Student: The target is the bacterial T/G mismatch-specific endonuclease: MQNVLSKNNKAEILIRKSIFRLGIRYRLHDNRLPGCPDIVIPKHKTVIFINGCLWHGHNCKRGAIPKTNIKYWTEKIKRNKERDFENIMDLFLLNWRVITIWECSFRGLGKDNINILASECYRFLISGERYLELDSSFKSLIYKAKSP

The starting nanobody, numbered sequentially, is: QVQLVESGGGSVQAGGSLRLSCAASGSTSSIQVMGWFRQAPGKEREGVAALDIGDGLIYYANSVKGRFTVSLDNAKNTVYLQMNSLKPEDTALYYCAALARTSYNGGALTGKLYWGQGTQVTVSA

The two are predicted to dock like this:
């Protein structure tokens, strides 16, 4: 599929490096799994999707539909959201756990703060929870945690 | 906590119809997705249909597209599965499931999957 939001590559690499520093082994872009997840962690039966907010229709400021070519974007985003939902349901059926990392959770964060996002992924990996969603509200939590 | 109660299962001849209901109670405001799964004897559990309560997005397994319809009654916190043109291969124990999402420490959203006890659907040739 087209990489319309290819500028996420830099953030994806930083997230992967932080996860690797925490001792987590992973595989990339396993096309045998529903949705070809960005990161696959077999030991914890967990996949990670790193989603651009516009392309995947997130309900934050960055997910707002552009005024140019509104008909095209509305239909494209609707199909992407339907496909994302199908992929996640299929993954649950295969007993995989899912982390969704939205662009708004890491956009504008410094490289050091991405480690905090990776630590939250690690907490999830050692938990019994089935899914984790990180968005802009997680950035607010990061800032609160730095209060004296 | 979320509790799920299914109803509407039974026996029907091939080509017939059944309507399953799943009523949710408890912490229902936390539910993001409700759906139906099924398990035939000796087979793995498979997803049948699901509905995202917030977006209205709907999932159907390929084997049921065009024959099954999922819908929601928000006022009753009840999801329905209308099953038309039933085939013997639709015979299975049908489970209602709900994916509930909550904030973790006021930030990350985490999710827990709840299951009903199941209702039997049997389709005779």
């Amino acid at each position: 599929m087209q990489n319309v939001l290819s500028k996420n590559n830099k953030a994806e690499i930083l997230i992967r490096k932080s996860i690797f520093r925490l001792g987590i082994r992973y595989r990339l872009h396993d096309n045998r799994l529903p949705g070809c997840p960005d990161i696959v962690i077999p030991k914890h039966k967990t996949v990670i999707f790193i989603n651009g907010c516009l392309w995947h229709g997130h309900n934050c400021k960055r997910g707002a539909i552009p005024k140019t070519n509104i008909k095209y974007w509305t239909e494209k985003i609707k199909r992407n959201k339907e496909r994302d939902f199908e992929n996640i349901m299929d993954l649950f059926l295969l007993n995989w756990r899912v982390i969704t990392i939205w662009e708004c959770s890491f956009r504008g964060l410094g490289k050091d703060n991405i480690n905090i996002l990776a630590s939250e992924c690690y907490r999830f990996l050692i938990s019994g929870e089935r899914y984790l969603e990180l968005d802009s509200s997680f950035k607010s939590l990061i800032y609160k945690a730095k209060s004296p | 906590q979320v509790q799920l109660v299914e109803s509407g299962g039974g026996s029907v001849q091939a080509g017939g119809s059944l309507r399953l209901s799943c009523a949710a109670s408890g912490s229902t405001s936390s539910i993001q997705v409700m759906g139906w799964f099924r398990q035939a004897p000796g087979k793995e559990r498979e997803g049948v249909a699901a509905l995202d309560i917030g977006d209205g997005l709907i999932y159907y397994a390929n084997s049921v597209k065009g024959r099954f319809t999922v819908s929601l009654d928000n006022a009753k916190n009840t999801v329905y599965l209308q099953m038309n043109s039933l085939k013997p291969e639709d015979t299975a124990l049908y489970y209602c499931a709900a994916l509930a999402r909550t904030s973790y420490n006021g930030g990350a959203l985490t999710g827990k999957l709840y299951w009903g006890q199941g209702t039997q659907v049997t389709v005779s040739a």

Tutor: The structures and binding effects, however plausible, are computed rather than measured.

Student: One variant changes nanobody tyrosine 59 to valine, leucine 99 to tyrosine and leucine 109 to proline. On the target, Tyr59 (CDR2) contacts Phe85, Glu86, Met89 and Asp90, Leu99 (CDR3) meets Phe92, and Leu109 (CDR3) pairs backbones with Glu133. Is weaker binding predicted?

Tutor: Yes, far weaker binding is predicted, with no reliable placement. Proline lacks the amide hydrogen used in strand pairing, though any of the three could be responsible.

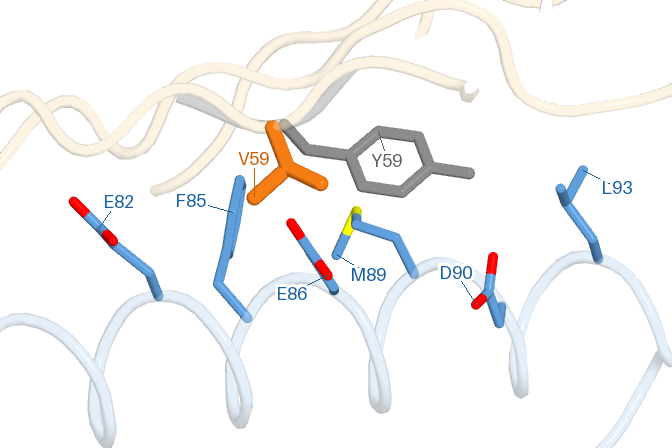
Tyrosine 59 to valine, overlaid on the parent pose near target Phe85, Met89 and Asp90, with the old side chain gray, the new orange and the target blue. Dashes in these pictures mark polar contacts in a single prediction; the description keeps to bonds found in a majority of the models.

Student: In CDR3, Gly107 grazes target Phe138, Leu109 pairs with Glu133, and Leu113 grazes Arg130. Should glycine 107 to leucine, leucine 109 to aspartate and leucine 113 to isoleucine enter affinity maturation?

Tutor: No, they undermine predicted binding. The pose shifts: Ile113 reaches target Phe92, but positions 107 and 109 lose steady contact. Aspartate near the acidic Glu133 may contribute.

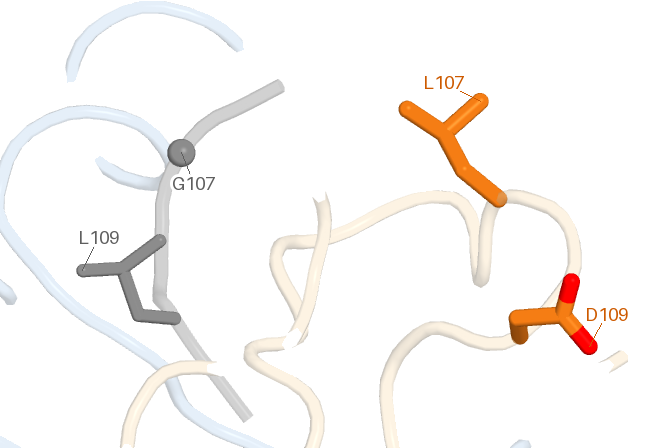
Leucine 109 to aspartate and glycine 107 to leucine, overlaid on the new pose, with no target residue close enough to draw.

Student: Thr110 in CDR3 rests against target Glu129. Is threonine 110 to alanine favorable?

Tutor: It is predicted to be neutral. Alanine keeps that contact, suggesting the hydroxyl is dispensable. The starting design remains the parent sequence.

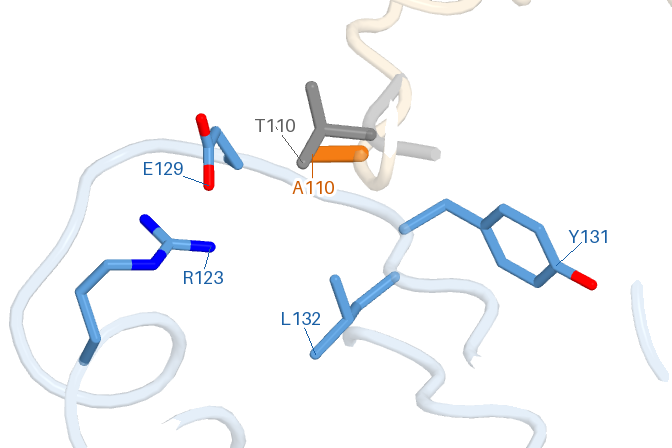
Threonine 110 to alanine, near target Glu129 and Tyr131.

Student: Tyr59 hydrogen-bonds to target Asp90, Gly107 brushes Phe138, and Thr110 touches Glu129. Is combining tyrosine 59 to asparagine, glycine 107 to leucine and threonine 110 to valine worth pursuing?

Tutor: No, predicted binding is far worse, and no dependable pose emerges. Both variants lacking Tyr59 fare badly, hinting that its ring matters, but neither isolates it.

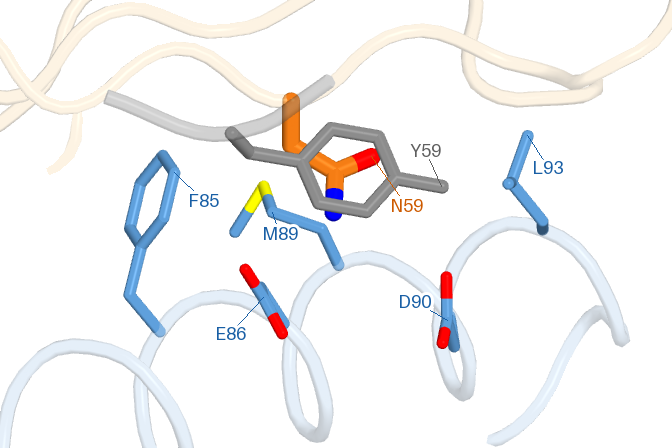
Tyrosine 59 to asparagine, near target Phe85, Met89 and Asp90.

Student: Leu57 in CDR2 touches target Lys81 and Phe85. In CDR3, Gly111 pairs backbones with Arg130 and Tyr131, and Leu113 skims Arg130. Do leucine 57 to phenylalanine, glycine 111 to alanine and leucine 113 to phenylalanine lose or gain predicted affinity?

Tutor: They gain greatly in predicted affinity, making this the parent sequence. Phe57 adds target Lys78 and Glu82, Ala111 keeps its pairing and leans on Tyr131, and Phe113 lies against Phe92 and Arg130. More buried nonpolar surface may explain it, though no single change can take credit.

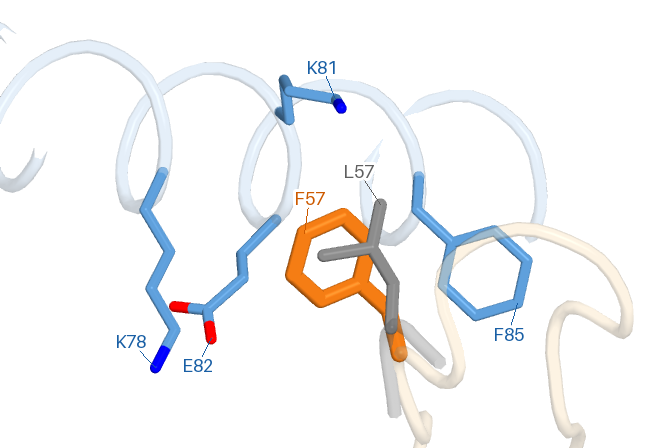
Leucine 57 to phenylalanine, near target Lys78, Lys81, Glu82 and Phe85.

Student: Leu99 sits against target Phe92. Following leucine 99 to isoleucine, how does binding compare with the parent sequence?

Tutor: It is predicted to be worse. Ile99 adds target Tyr131, but nanobody Thr102 and Tyr104 lose hydrogen bonds to Glu129 and Asp135. Branching near the backbone may displace the loop.

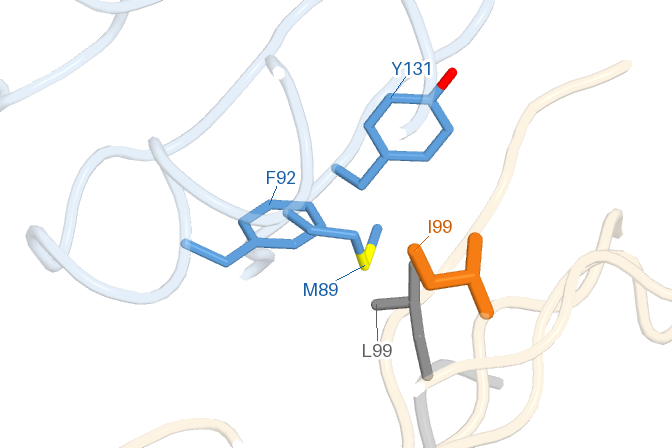
Leucine 99 to isoleucine, near target Phe92 and Tyr131.

Student: Phe57 covers target Lys78, Lys81, Glu82 and Phe85, Thr110 touches Glu129, and Phe113 meets Phe92 and Arg130. Is weaker binding expected from phenylalanine 57 to asparagine, threonine 110 to serine and phenylalanine 113 to isoleucine?

Tutor: Yes, much weaker binding is expected. Ser110 gains a hydrogen bond to target Glu129, but Asn57 keeps only Phe85 and Ile113 only Arg130. The lost packing probably outweighs the new bond.

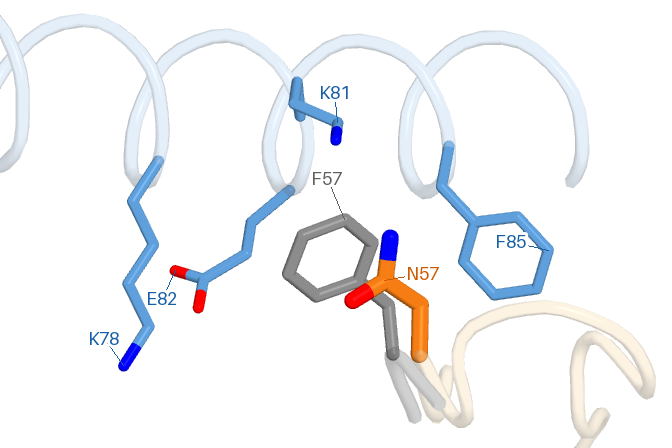
Phenylalanine 57 to asparagine, near target Lys81 and Phe85.

Student: At that same four-residue patch, should phenylalanine 57 to tryptophan enter maturation?

Tutor: No, it severely undermines modelled binding. Trp57 loses target Lys81, and CDR3 contacts with Glu129 and Asp135 slip. The double ring may be too bulky to sit undisturbed.

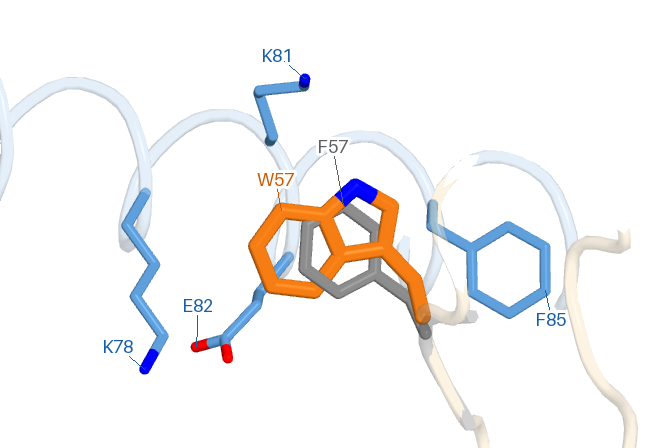
Phenylalanine 57 to tryptophan, near target Lys78, Lys81, Glu82 and Phe85.

Student: Ala108 in CDR3 contacts target Glu120 and Phe138. Is alanine 108 to tyrosine favorable?

Tutor: No, it is predicted to be unfavorable. Tyr108 trades those partners for Leu132 and Leu134, and the loop's hydrogen bonds to target Asp135 and Phe138 through Tyr104 and Gly106 disappear. A long, rigid ring seems the wrong shape.

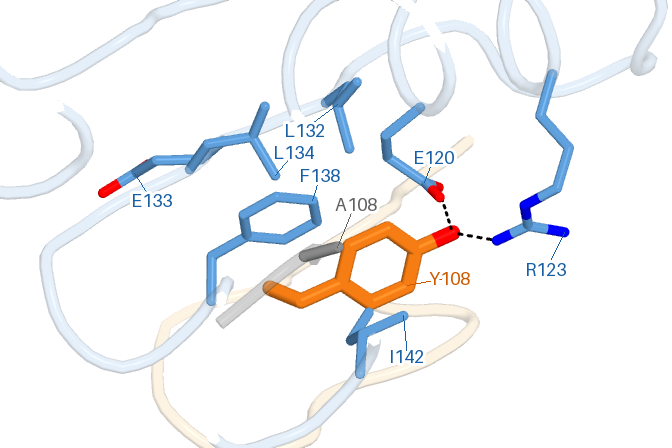
Alanine 108 to tyrosine, near target Glu120, Leu132, Leu134 and Phe138.

Student: Tyr104 in CDR3 hydrogen-bonds to target Asp135. Is tyrosine 104 to tryptophan worth pursuing?

Tutor: No, it is expected to bind worse. Trp104 finds no lasting contact, perhaps because its ring nitrogen cannot substitute geometrically for the hydroxyl.

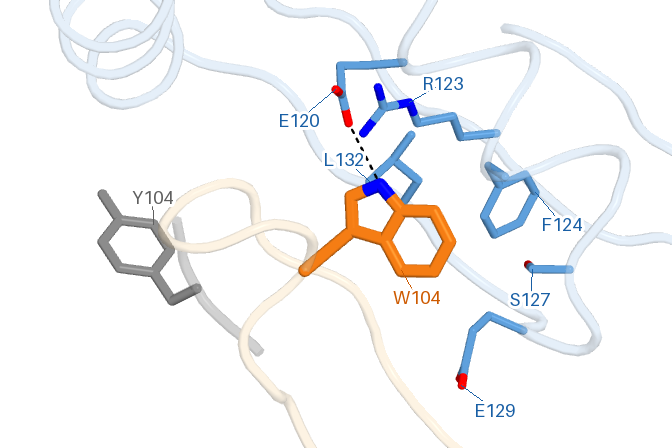
Tyrosine 104 to tryptophan, overlaid on the new pose near target Glu120, Arg123 and Phe124.

Student: Asp55 in CDR2 forms a salt bridge with target Lys81, while Gly106 and Gly107 bond to the backbones of Phe138 and Asp135. Do aspartate 55 to glutamate, glycine 106 to threonine and glycine 107 to phenylalanine lose or gain modelled affinity?

Tutor: Neither is predicted, so the parent sequence stays. Glu55 preserves the bridge, and Phe107 meets target Glu120, Phe138 and Leu141, possibly offsetting the two lost backbone bonds.

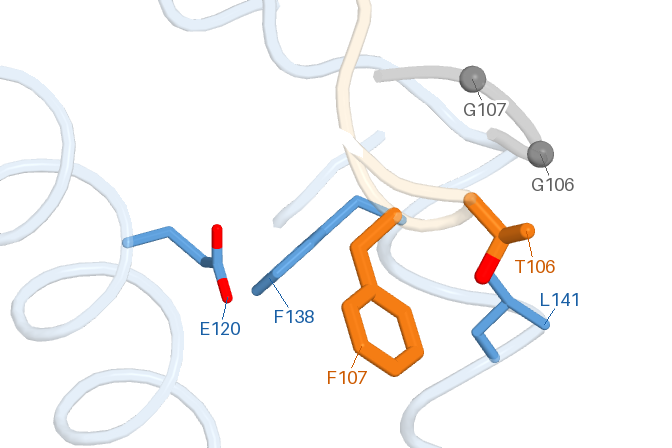
Glycine 107 to phenylalanine and glycine 106 to threonine, overlaid on the new pose near target Glu120, Phe138 and Leu141.

Student: Phe113 lies against target Phe92 and Arg130. Following phenylalanine 113 to glutamate, how does binding compare?

Tutor: It is computed to be far worse, with no trustworthy pose. Despite the nearby arginine, this spot apparently needs nonpolar packing more than an opposite charge.

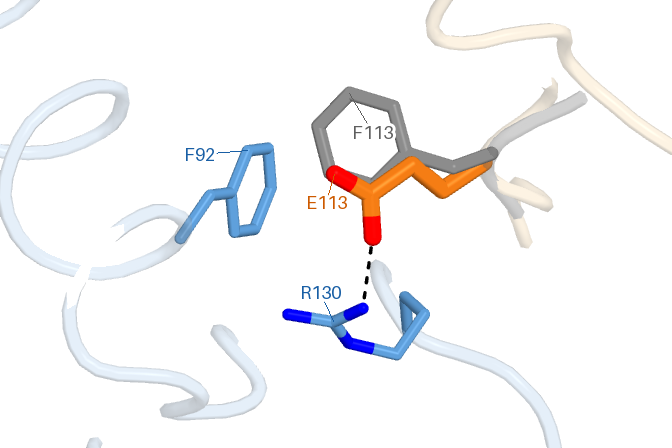
Phenylalanine 113 to glutamate, near target Phe92 and Arg130.

Student: Gly106 and Gly107 make their backbone bonds, and Lys112 brushes target Glu129 and Arg130. Is weaker binding predicted for glycine 106 to aspartate, glycine 107 to lysine and lysine 112 to glutamate?

Tutor: Yes, far weaker binding is predicted, and placement becomes uncertain. Both glycines can be replaced without overall loss, so the charges are plausible culprits, particularly beside the target's nonpolar Phe138 and Leu141.

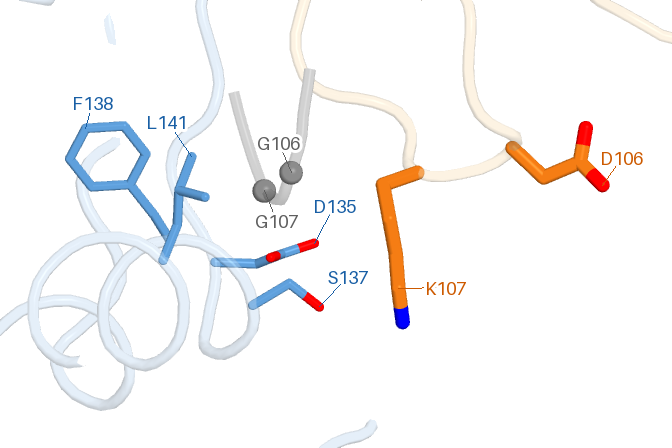
Glycine 107 to lysine and glycine 106 to aspartate, overlaid on the parent pose near target Asp135, Phe138 and Leu141.

Student: Phe57 spans target Lys78, Lys81, Glu82 and Phe85. Should phenylalanine 57 to tyrosine enter maturation?

Tutor: No, it sharply undermines predicted binding. Tyr57 retains only Glu82, and nanobody Val33 and Tyr59 lose target Met89. Accommodating the hydroxyl may push the ring off its patch.

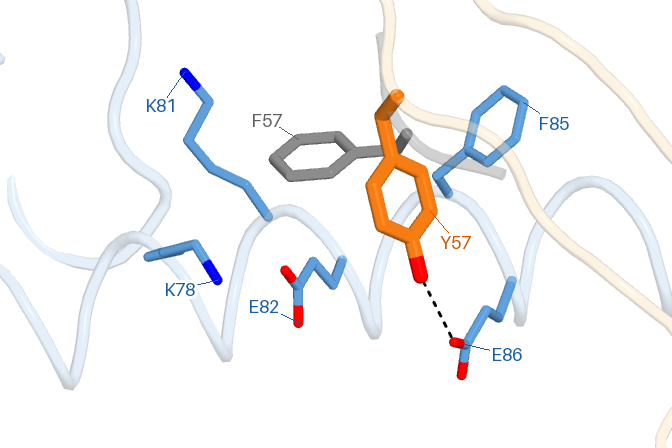
Phenylalanine 57 to tyrosine, near target Lys81, Glu82 and Phe85.

Student: Ala108 touches target Glu120 and Phe138. Is alanine 108 to isoleucine favorable?

Tutor: Yes, it is predicted to be favorable and joins the parent sequence. Ile108 keeps both partners and adds Leu134. A compact, branched side chain apparently fills space that tyrosine fits poorly.

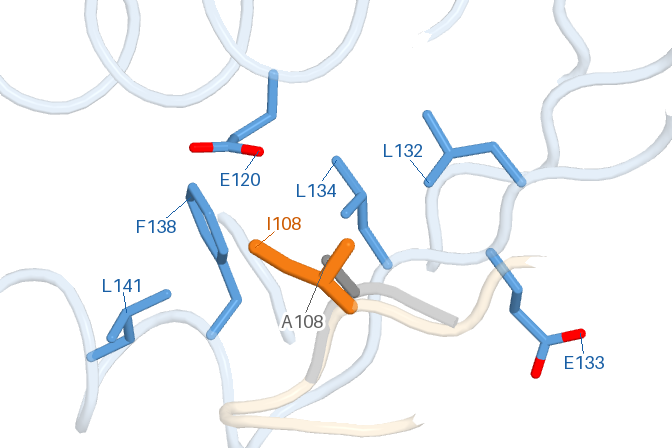
Alanine 108 to isoleucine, near target Glu120, Leu134 and Phe138.

Student: In CDR1, Val33 contacts target Phe85 and Met89, while Met34 has no steady partner. Asp52 in CDR2 touches Phe85. Is combining valine 33 to isoleucine, methionine 34 to valine and aspartate 52 to leucine worth pursuing?

Tutor: Yes, it is expected to bind better, and all three carry forward. Their partners are unchanged, so contacts explain little. Leucine may suit target Phe85 better than a carboxylate does, but its effect is not isolated.

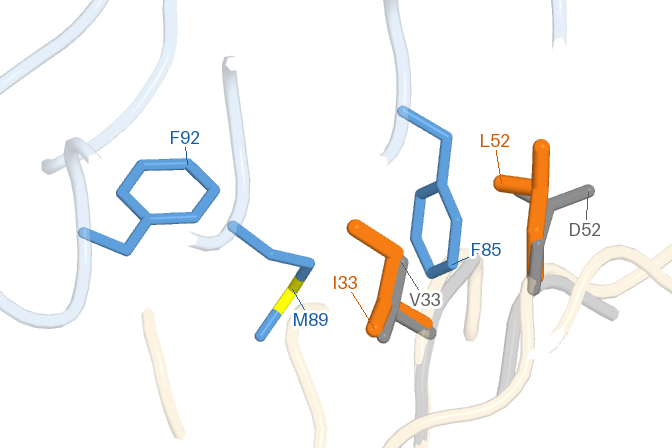
Valine 33 to isoleucine and aspartate 52 to leucine, near target Phe85 and Met89.

Student: Ile108 now nestles among target Glu120, Leu134, Phe138 and Leu141. Does isoleucine 108 to glycine lose or gain computed affinity?

Tutor: It loses a great deal of predicted affinity. Gly108 only skims the target, and hydrogen bonds from nanobody Thr102 and Tyr104 vanish, suggesting that isoleucine anchors the loop.

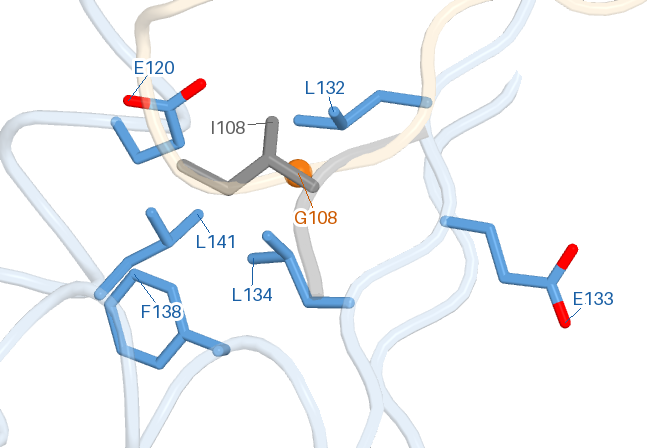
Isoleucine 108 to glycine, near target Leu134, Phe138 and Leu141.

Student: Phe57 still covers target Lys78, Lys81, Glu82 and Phe85. Following phenylalanine 57 to leucine, how does binding compare?

Tutor: It is predicted to be comparable, and Phe57 stays. Leucine gives up only Lys78. This suggests the earlier large gain owes more to Ala111, Phe113 or both, although the background now differs.

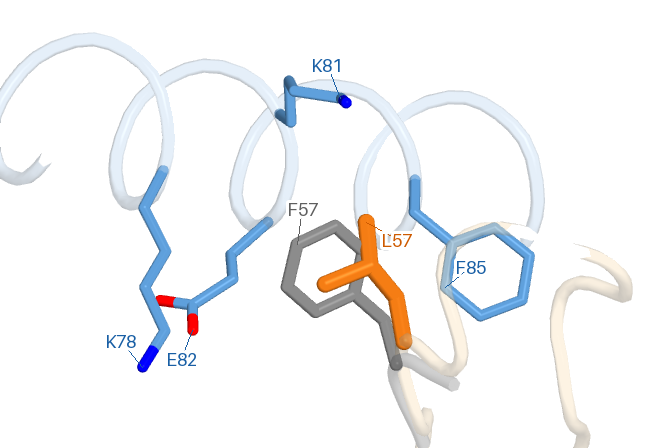
Phenylalanine 57 to leucine, near target Lys78, Lys81, Glu82 and Phe85.

Student: Which design is best overall?

Tutor: It carries Ile33, Val34, Leu52, Phe57, Ile108, Ala111 and Phe113, and is predicted to bind far better than the start: QVQLVESGGGSVQAGGSLRLSCAASGSTSSIQIVGWFRQAPGKEREGVAALLIGDGFIYYANSVKGRFTVSLDNAKNTVYLQMNSLKPEDTALYYCAALARTSYNGGILTAKFYWGQGTQVTVSA

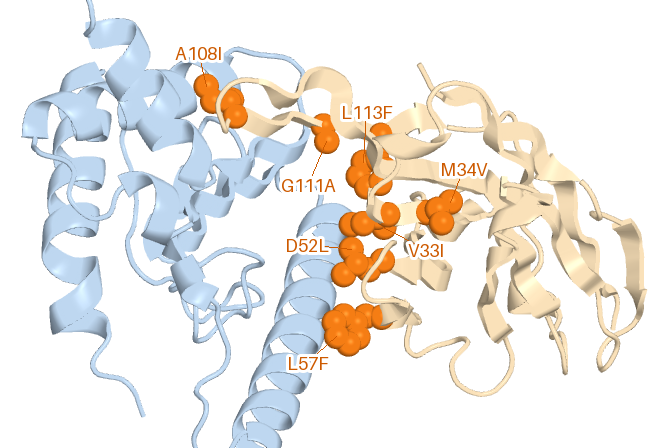
The final complex, with the target pale blue, the nanobody pale orange and changed side chains as orange spheres.

Student: What does this target want from a binder?

Tutor: Along the target helix bearing Phe85 and Met89, the predictions favor nonpolar residues at nanobody positions 33 and 52, phenylalanine or leucine at 57, tyrosine at 59 bonding to Asp90, and an acid at 55 facing Lys81.

In CDR3, they favor backbone pairing through 109 and 111 with the target's Arg130 to Glu133 strand, Leu99 and Phe113 against Phe92, Ile108 against Leu134 and Phe138, and Tyr104 reaching Asp135. Position 110 tolerates alanine.

They disfavor tyrosine or tryptophan at 57, isoleucine at 99, tryptophan at 104, glycine or tyrosine at 108, and glutamate at 113. Replacing Tyr59 or Leu109, or adding charges at 106 and 107, also looks risky, though that evidence comes only from combined changes.